# Fitting a nanobody to a MerR family regulator

The site on this MerR family transcriptional regulator from Actinomycetes poses a mixed chemical problem. Its largely helical surface places leucines and tyrosines among arginines and threonines, so a binder has to cover greasy patches while accommodating the charges and hydroxyl groups beside them.

Target sequence: MRMKEMVQRTGVHERLLRYYEQQGLLAPTRLPSGYREYSDADVEAVRRIRSLLTAGLSTTVIAQVLPCVADDSDRLVPTCPDLVRRLQGERQRMTQEIEALQASRAMLDTVLNAAPSALASEHLQGV

Starting nanobody: EVQLVESGGGVVQPGGSLRLSCAASGFIIGLNSMYWYRQAAGIERELIASILGFDDTDYVDSVKGRFTISRDNSENTMYLQMNSLRAEDTGLYYCAKDKELGAGGAGSANDDDLVWGQGTLVTVSS

The two are predicted to dock like this:
């Protein structure tokens, strides 16, 4: 498939698909015309790249660790200790941010609970 | 409620600098890829800068070396440092993120799949 269909299939902007290629994460075939030819395997590779970026890995690191990632029924299976350690670090960071947001929400609840009854009555009845 | 609010736009002379801010609420900016778009009068919005995951940045050639995208996770804010401004940099500047939470490394191909700020106007004139 060409770039236009690849963008449609992946939902990824053309500029970022070119960036993935620049970083060594994609290697689409080049037609004699010079246009890129993407495969269904390239669509799955983009999904994997996006998942690893979401986990906090840079494209440089993703290029190094892609051989450590196996597919098992549409899930990523880490096969190297460095990948597992990196993902555990990112999970811990996400947990800390979730806990910080939960603490902030609890603080708002404390402030709202201290509000005079006339100010608070409208919102408490909606649940 | 996911919200993005841009600020820092203004009038500046050619060769000047501005720093744009994108304050995020309703999500953690450090867990999302973030984008800057620019819209000049009569032109479609153009993706100009991306910050993917935590460390990857990409720029269009017309701003590369002059603009720097960054973020401060403690303030949940993204920045665009714009140096050596030119008249062609005049336009509305938008920050954006993918609507899907936790989506990494993808500026959406469709505007309807992004969450947009309201825009901040940058005018470069002598």
């Amino acid at each position: 498939m060409r770039m236009k269909e690849m963008v449609q299939r992946t939902g990824v902007h053309e500029r970022l698909l070119r960036y993935y290629e620049q970083q060594g994460l994609l290697a689409p075939t080049r037609l004699p015309s010079g246009y890129r030819e993407y495969s269904d395997a390239d669509v799955e590779a983009v999904r994997r790249i996006r998942s690893l970026l979401t986990a906090g890995l840079s494209t440089t690191v993703i290029a190094q660790v892609l051989p450590c990632v196996a597919d098992d029924s549409d899930r990523l299976v880490p096969t190297c200790p460095d990948l597992v350690r990196r993902l555990q670090g990112e999970r811990q960071r996400m947990t800390q941010e979730i806990e910080a947001l939960q603490a902030s929400r609890a603080m708002l609840d404390t402030v709202l609970n201290a509000a005079p009854s006339a100010l608070a009555s409208e919102h408490l009845q909606g649940v | 409620e996911v919200q993005l609010v841009e600020s820092g736009g203004g009038v500046v002379q050619p060769g000047g600098s501005l720093r744009l801010s994108c304050a995020a609420s309703g999500f953690i900016i450090g867990l999302n890829s973030m984008y800057w778009y620019r819209q000049a009068a009569g032109i479609e919005r153009e993706l100009i800068a991306s910050i993917l995951g935590f460390d990857d940045t990409d720029y269009v050639d017309s701003v590369k070396g002059r603009f720097t995208i960054s973020r401060d996770n403690s303030e949940n804010t993204m920045y665009l440092q714009m140096n050596s401004l030119r008249a062609e940099d005049t336009g509305l500047y938008y920050c954006a993120k993918d609507k899907e939470l936790g989506a990494g490394g993808a500026g959406s191909a469709n505007d309807d799949d992004l969450v947009w700020g309201q825009g901040t106007l940058v005018t470069v004139s002598s």

All structures and binding changes here are computational predictions, not observations. Residues are numbered sequentially along each chain, without an antibody numbering scheme. Each design mutates the best nanobody so far, called the reference, and is compared with it.

## 1. Gly104Tyr

Gly104, in the binder's CDR3, hydrogen bonds through its backbone to target Arg50 and Thr54. The Gly104Tyr variant is predicted to bind far less tightly than the reference.

No reliable binding pose emerges. A plausible reading is that the loop approaches too closely to fit a ring, or needs a backbone shape that glycine adopts most easily. Gly104 stays.

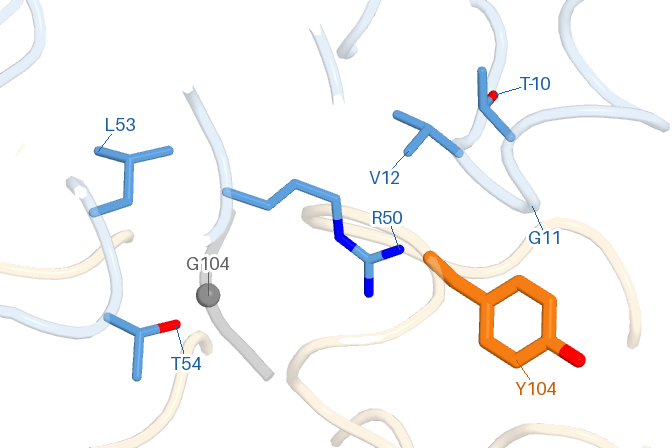
Gly104Tyr laid onto the earlier pose near target Arg50, Leu53 and Thr54, with the old side chain gray, the new one orange and target residues blue. Only one of the repeated predictions is pictured each time, with dashes for its possible hydrogen bonds; only those that persist from model to model count as bonds in the text.

## 2. Phe54Arg

Phe54 in CDR2 rests against target Gly56 and Arg93. The predicted consequence of Phe54Arg is stronger binding, and this design becomes the reference.

Arg54 still lies against Arg93 and adds a salt bridge to target Glu90. That pairing may outweigh the repulsion between the arginines, as well as the loss of binder Ile28's contact with target Leu101 and binder Tyr59's backbone hydrogen bond to target Arg15.

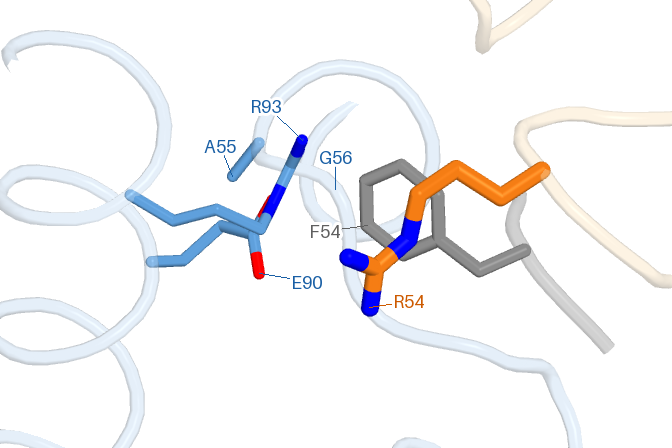
Phe54Arg beside target Gly56, Glu90 and Arg93.

## 3. Leu52Ile and Leu101Gly

Leu52 in CDR2 sits on target Leu16 and Tyr19, while the binder's Leu101 in CDR3 has no lasting contact. The modelled grip of this variant tightens, and both mutations carry forward.

Ile52 keeps the old partners and also reaches target Leu53, whereas Gly101 only grazes target Thr54. Binder Tyr35 now meets Leu16, and binder Tyr59 regains its bond to target Arg15. Isoleucine branches nearer the backbone than leucine and may fit this hydrophobic patch better, although either mutation could contribute.

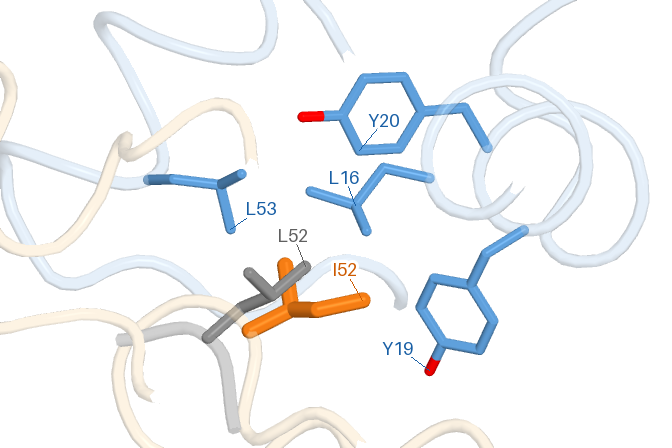
Leu52Ile among target Leu16, Tyr19, Tyr20 and Leu53.

## 4. Thr57Leu and Ala103Leu

Thr57 in CDR2 brushes target Tyr19, and Ala103 in CDR3 just reaches target Leu53 and Thr54. Computed affinity following these mutations turns out higher, making this the new reference.

Leu57 remains marginal, but Leu103 settles against Thr54. Threonine offers a methyl group as well as a hydroxyl, so added nonpolar contact is a reasonable explanation, though the paired change cannot establish it.

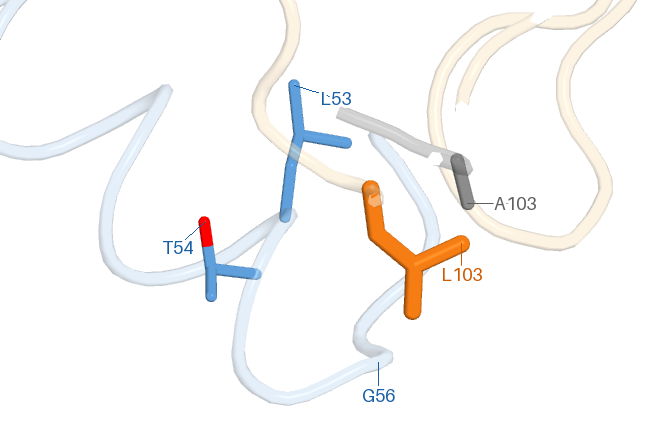
Ala103Leu next to target Leu53, Thr54 and Gly56.

## 5. Gly101Gln

The binder's Gly101 lies at the fringe of the interface, skimming target Thr54. With Gly101Gln, predicted affinity holds, and the reference keeps glycine.

Gln101 finds no consistent partner. Since a long side chain is tolerated here, the gain in design 3 more likely comes from Ile52.

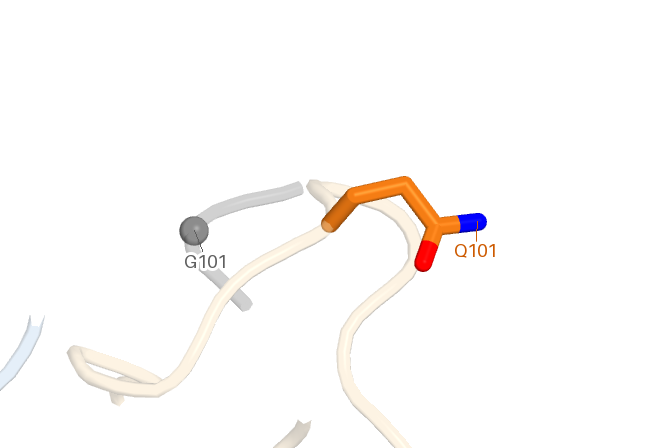
Gly101Gln, with the old binder laid onto the new pose and no target residue close enough to draw.

## 6. Ile52Leu and Gly107Tyr

Binder Ile52 covers target Leu16, Tyr19 and Leu53, and Gly107 in CDR3 lightly touches target His13 and Leu16. This variant is expected to bind much less tightly than the reference and is dropped.

The complex is too uncertain for its contacts to be read. Restoring leucine may surrender some packing, and tyrosine may crowd the loop, but their effects cannot be separated.

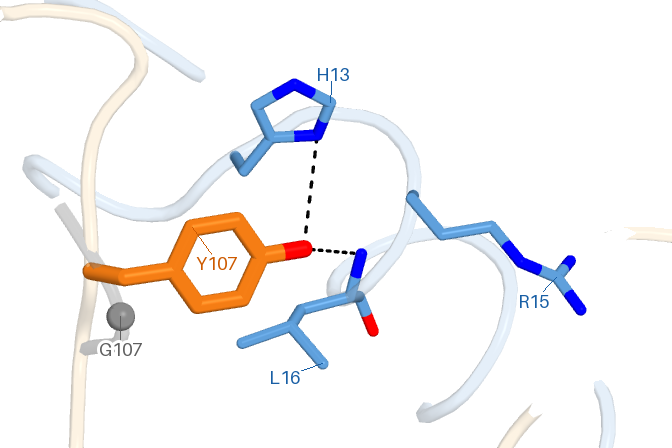
Gly107Tyr near target His13, Arg15 and Leu16.

## 7. Gly30Ser and Leu57Thr

Gly30 in CDR1 makes no sustained contact, and binder Leu57 only skims target Tyr19. The computed consequence is preserved binding, so the reference stands.

Ser30 is likewise unengaged, and Thr57 touches Tyr19 just as faintly. Giving up Leu57 at no apparent cost points to Leu103 as the useful part of design 4.

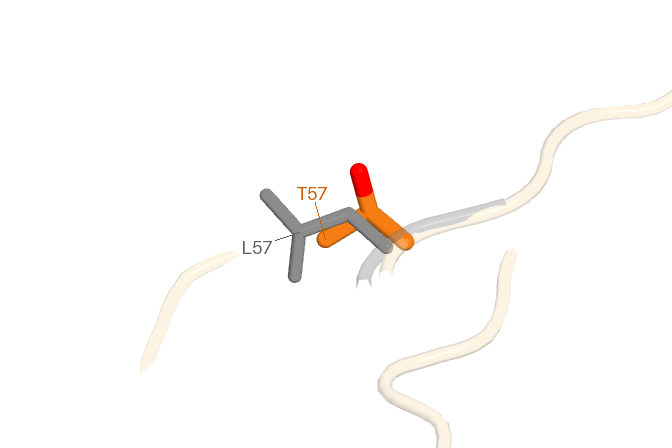
Leu57Thr, with no target residue near enough to show.

## 8. Ile52Val and Gly104Asp

Binder Ile52 contacts target Leu16, Tyr19 and Leu53, while the Gly104 backbone bonds to target Arg50 and Thr54. The predicted grip loosens sharply, and neither mutation is kept.

Asp104 forms a salt bridge with Arg50 and retains the backbone bond to it, but loses the bond to Thr54. The shorter Val52 no longer reaches Leu16, nor does binder Tyr35. An attractive charge pair apparently cannot make up for the disturbed packing and hydrogen bonding, whichever mutation matters more.

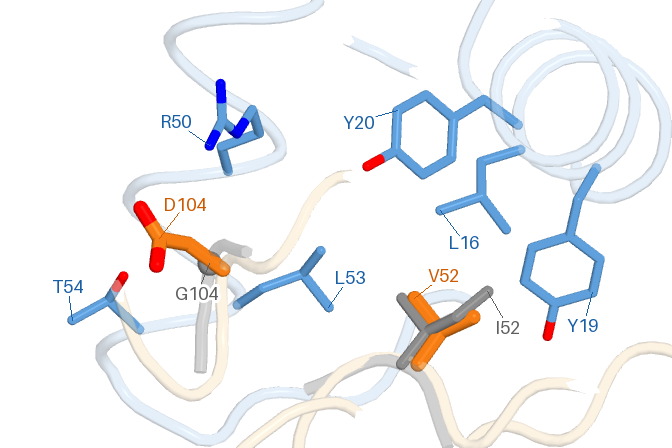
Ile52Val and Gly104Asp with target Leu16, Tyr19, Arg50, Leu53 and Thr54.

## 9. Ser33Asn and Ala106Gly

Ser33 in CDR1 has no regular partner. Ala106 in CDR3 nestles against target Val12 and makes a backbone-to-backbone hydrogen bond with target His13. Modelled affinity following the pair turns out far lower, and both are discarded.

Asn33 remains unengaged, while Gly106 keeps the His13 bond but loses Val12. Removing the methyl group probably costs packing and makes the loop floppier, though an indirect effect of Asn33 is possible.

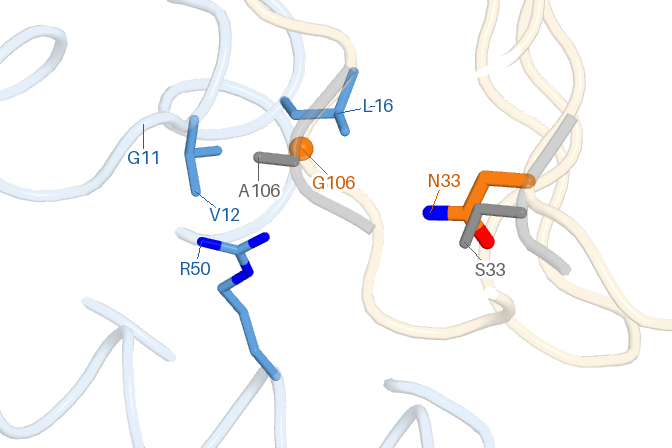
Ala106Gly and Ser33Asn, shown with target Gly11, Val12, Leu16 and Arg50.

## 10. Ser108Thr

Ser108 in CDR3 makes glancing contact with target Gly11 and His13. After Ser108Thr, expected affinity holds, and serine stays.

Thr108 touches the same residues just as lightly, suggesting that its extra methyl group has little to cover. Elsewhere, binder Asp58 gains packing against target Arg15 without evident benefit.

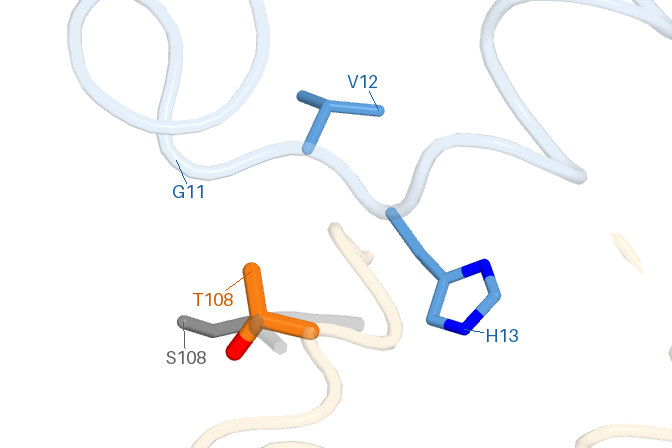
Ser108Thr alongside target Gly11, Val12 and His13.

## 11. Asp58Met

Asp58 in CDR2 forms a salt bridge with target Arg15 and leans on target Tyr19. The Asp58Met variant is predicted to bind about as tightly as the reference, which is retained.

Met58 keeps the Tyr19 contact. The salt bridge goes, along with binder Tyr59's bond to Arg15 and binder Tyr35's contact with target Leu16. These losses do not explain the neutral result, but perhaps the charge pair barely repays the cost of shedding water.

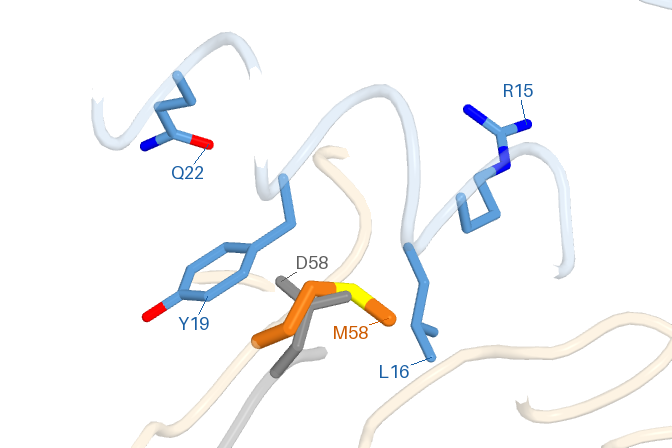
Asp58Met near target Arg15, Leu16, Tyr19 and Gln22.

## 12. Asp56His

Asp56 in CDR2 hydrogen bonds to the side chains of target Tyr19 and Thr59, and to the Thr59 backbone. As a result of Asp56His, computed affinity decreases steeply, so aspartate stays.

His56 lies against target Tyr19, Ser58 and Thr59 and preserves the backbone bond, but the bonds to the hydroxyls disappear. A compact carboxylate seems to satisfy this cluster of donors in a way that an imidazole cannot. A new backbone bond from binder Gly101 to target Thr54 does not compensate.

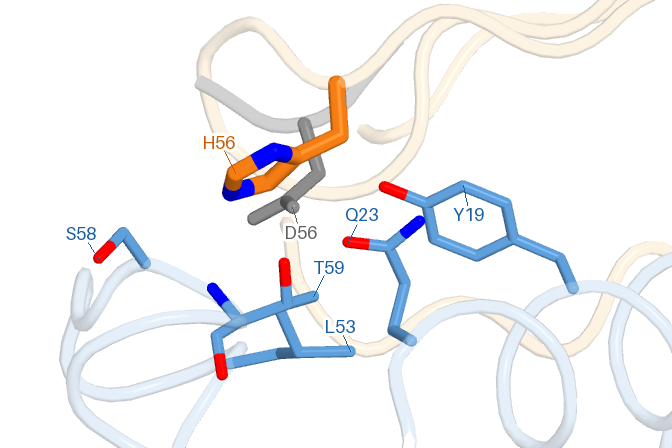
Asp56His facing target Tyr19, Ser58 and Thr59.

## 13. Leu57Thr and Asp113Asn

Binder Leu57 grazes target Tyr19, and Asp113 in CDR3 has no persistent contact. The modelled consequence is essentially unchanged binding, and neither mutation is adopted.

Thr57 still grazes Tyr19, and Asn113 picks up no partner. Both positions appear peripheral, in agreement with design 7 for position 57.

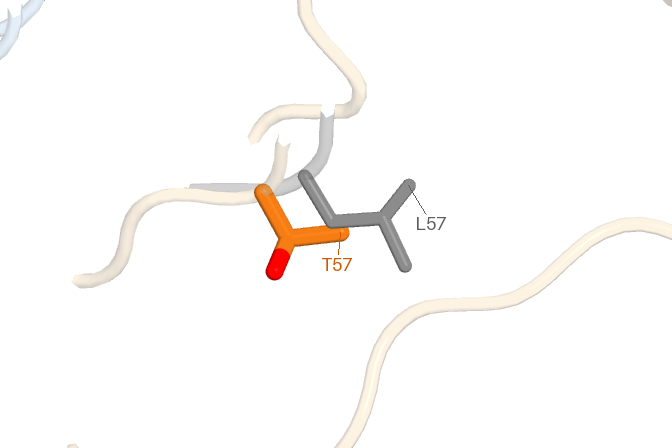
Leu57Thr, without any target residue in drawing range.

## 14. Leu103Ile and Gly104Leu

These CDR3 neighbours share target Thr54: Leu103 presses against it, and the Gly104 backbone bonds to it and to target Arg50. The variant's predicted grip loosens greatly, leaving the reference in place.

The binder cannot be positioned with confidence. Ile103 may contribute, but the resemblance to design 1 suggests that a side chain at 104 is the main difficulty.

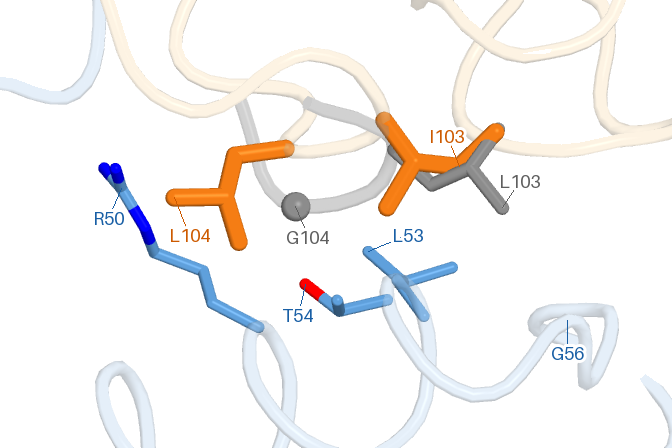
Gly104Leu and Leu103Ile by target Arg50, Leu53, Thr54 and Gly56.

## 15. Asp56Leu and Gly104Ser

Binder Asp56 hydrogen bonds with target Tyr19 and Thr59, and binder Gly104 with target Arg50 and Thr54. Expected affinity following these mutations turns out much lower, and both are rejected.

There is no dependable pose to inspect. Leucine's side chain cannot accept hydrogen bonds, and even serine may disturb the loop at 104. With both sites changed, the cost of serine alone remains unknown.

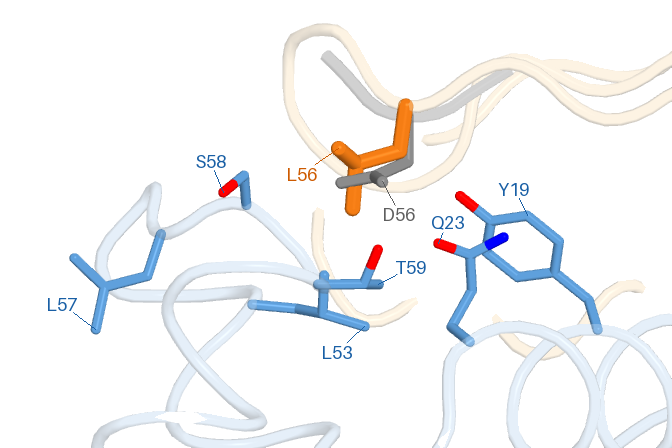
Asp56Leu near target Tyr19, Gln23, Ser58 and Thr59.

## 16. Gly107Tyr and Ala109Ser

In CDR3, Gly107 brushes target His13 and Leu16, and Ala109 just reaches His13. As a result of this pair, predicted affinity decreases heavily, and the reference stands.

Tyr107 lies against His13 and Leu16, Ser109 skims target Val7, and binder Tyr35 loses Leu16. The new ring may gain its contacts by disrupting the surrounding fit. Its presence in design 6 too makes it the likelier cause, although it is never tested alone.

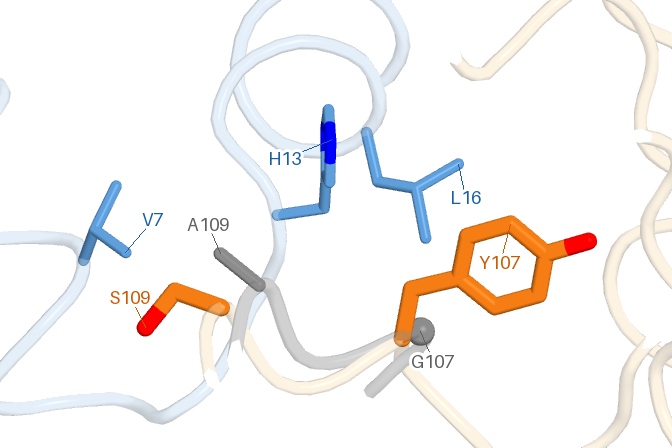
Gly107Tyr and Ala109Ser with target Val7, His13 and Leu16.

## 17. Asp58Ile and Leu103Ser

Binder Asp58 pairs with target Arg15 and touches target Tyr19, while binder Leu103 covers target Thr54. This variant is computed to bind less tightly than the reference and is set aside.

Ile58 meets target Leu16 and Tyr19, and Ser103 hydrogen bonds to the backbone of target Leu53. On the binder, Tyr59 and framework Leu47 lose Arg15, and Tyr35 loses Leu16. Because methionine is tolerated at 58, losing Leu103's packing is a plausible cause, but branched isoleucine could carry its own cost.

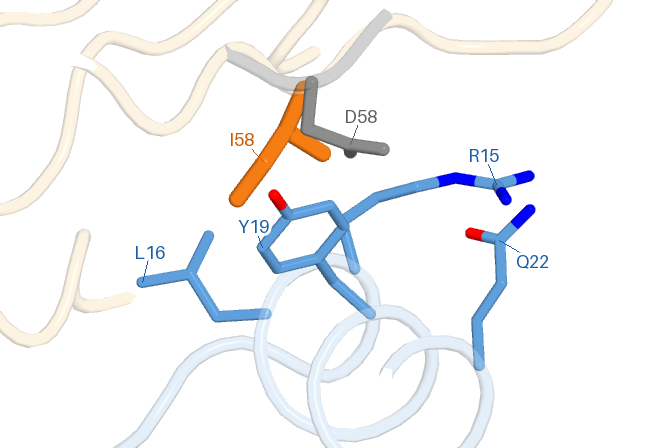
Asp58Ile beside target Arg15, Leu16, Tyr19 and Gln22.

## 18. Leu57Met and Ala106Val

Binder Leu57 is in faint contact with target Tyr19, and binder Ala106 sits on target Val12 while bonding to the target's His13 backbone. The predicted consequence is preserved binding, so the reference is unchanged.

Met57 remains marginal. Val106 keeps alanine's interactions and extends to target Gly11 and Arg50. There seems to be room for a slightly larger side chain, with little reward for filling it.

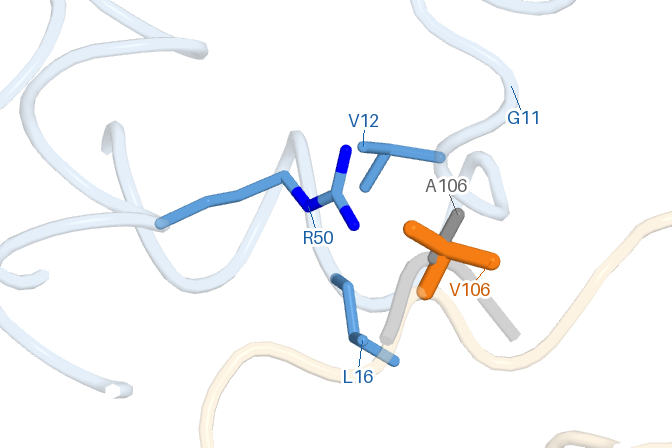
Ala106Val among target Gly11, Val12, Leu16 and Arg50.

## What this target wants from a binder

The best overall is design 4, which carries Leu52Ile, Phe54Arg, Thr57Leu, Leu101Gly and Ala103Leu. It is predicted to bind far better than the start, with moderate confidence in the modelled interface.

Final sequence: EVQLVESGGGVVQPGGSLRLSCAASGFIIGLNSMYWYRQAAGIERELIASIIGRDDLDYVDSVKGRFTISRDNSENTMYLQMNSLRAEDTGLYYCAKDKEGGLGGAGSANDDDLVWGQGTLVTVSS

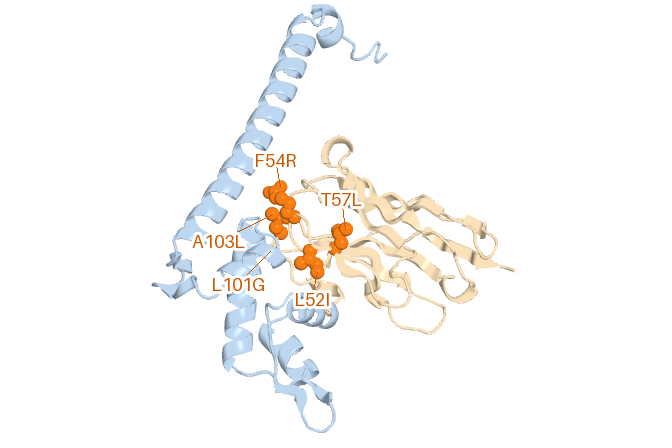
The whole final complex, with the target pale blue, the binder pale orange and side chains that differ from the start as orange spheres.

In CDR2, the predictions favor isoleucine at 52 for the patch formed by target Leu16, Tyr19 and Leu53, and aspartate at 56 for the hydroxyls of target Tyr19 and Thr59. They prefer arginine to phenylalanine at 54, although its salt bridge to target Glu90 is absent from the final model, leaving the reason uncertain.

In CDR3, they favor a close backbone fit with modest hydrophobic packing: leucine at 103 against target Thr54, glycine at 104 bonding to target Arg50 and Thr54, alanine or valine at 106 against target Val12, and glycine at 107. Several of these preferences, like that at 52, rest on paired mutations.

Binder positions 30, 57, 101, 108 and 113 tolerate the substitutions tried, and 58 accepts methionine. The predictions argue against replacing Gly104 or Asp56, putting a ring at 107, or stripping the nonpolar side chain from 103 or 106, even when the replacement offers a new contact.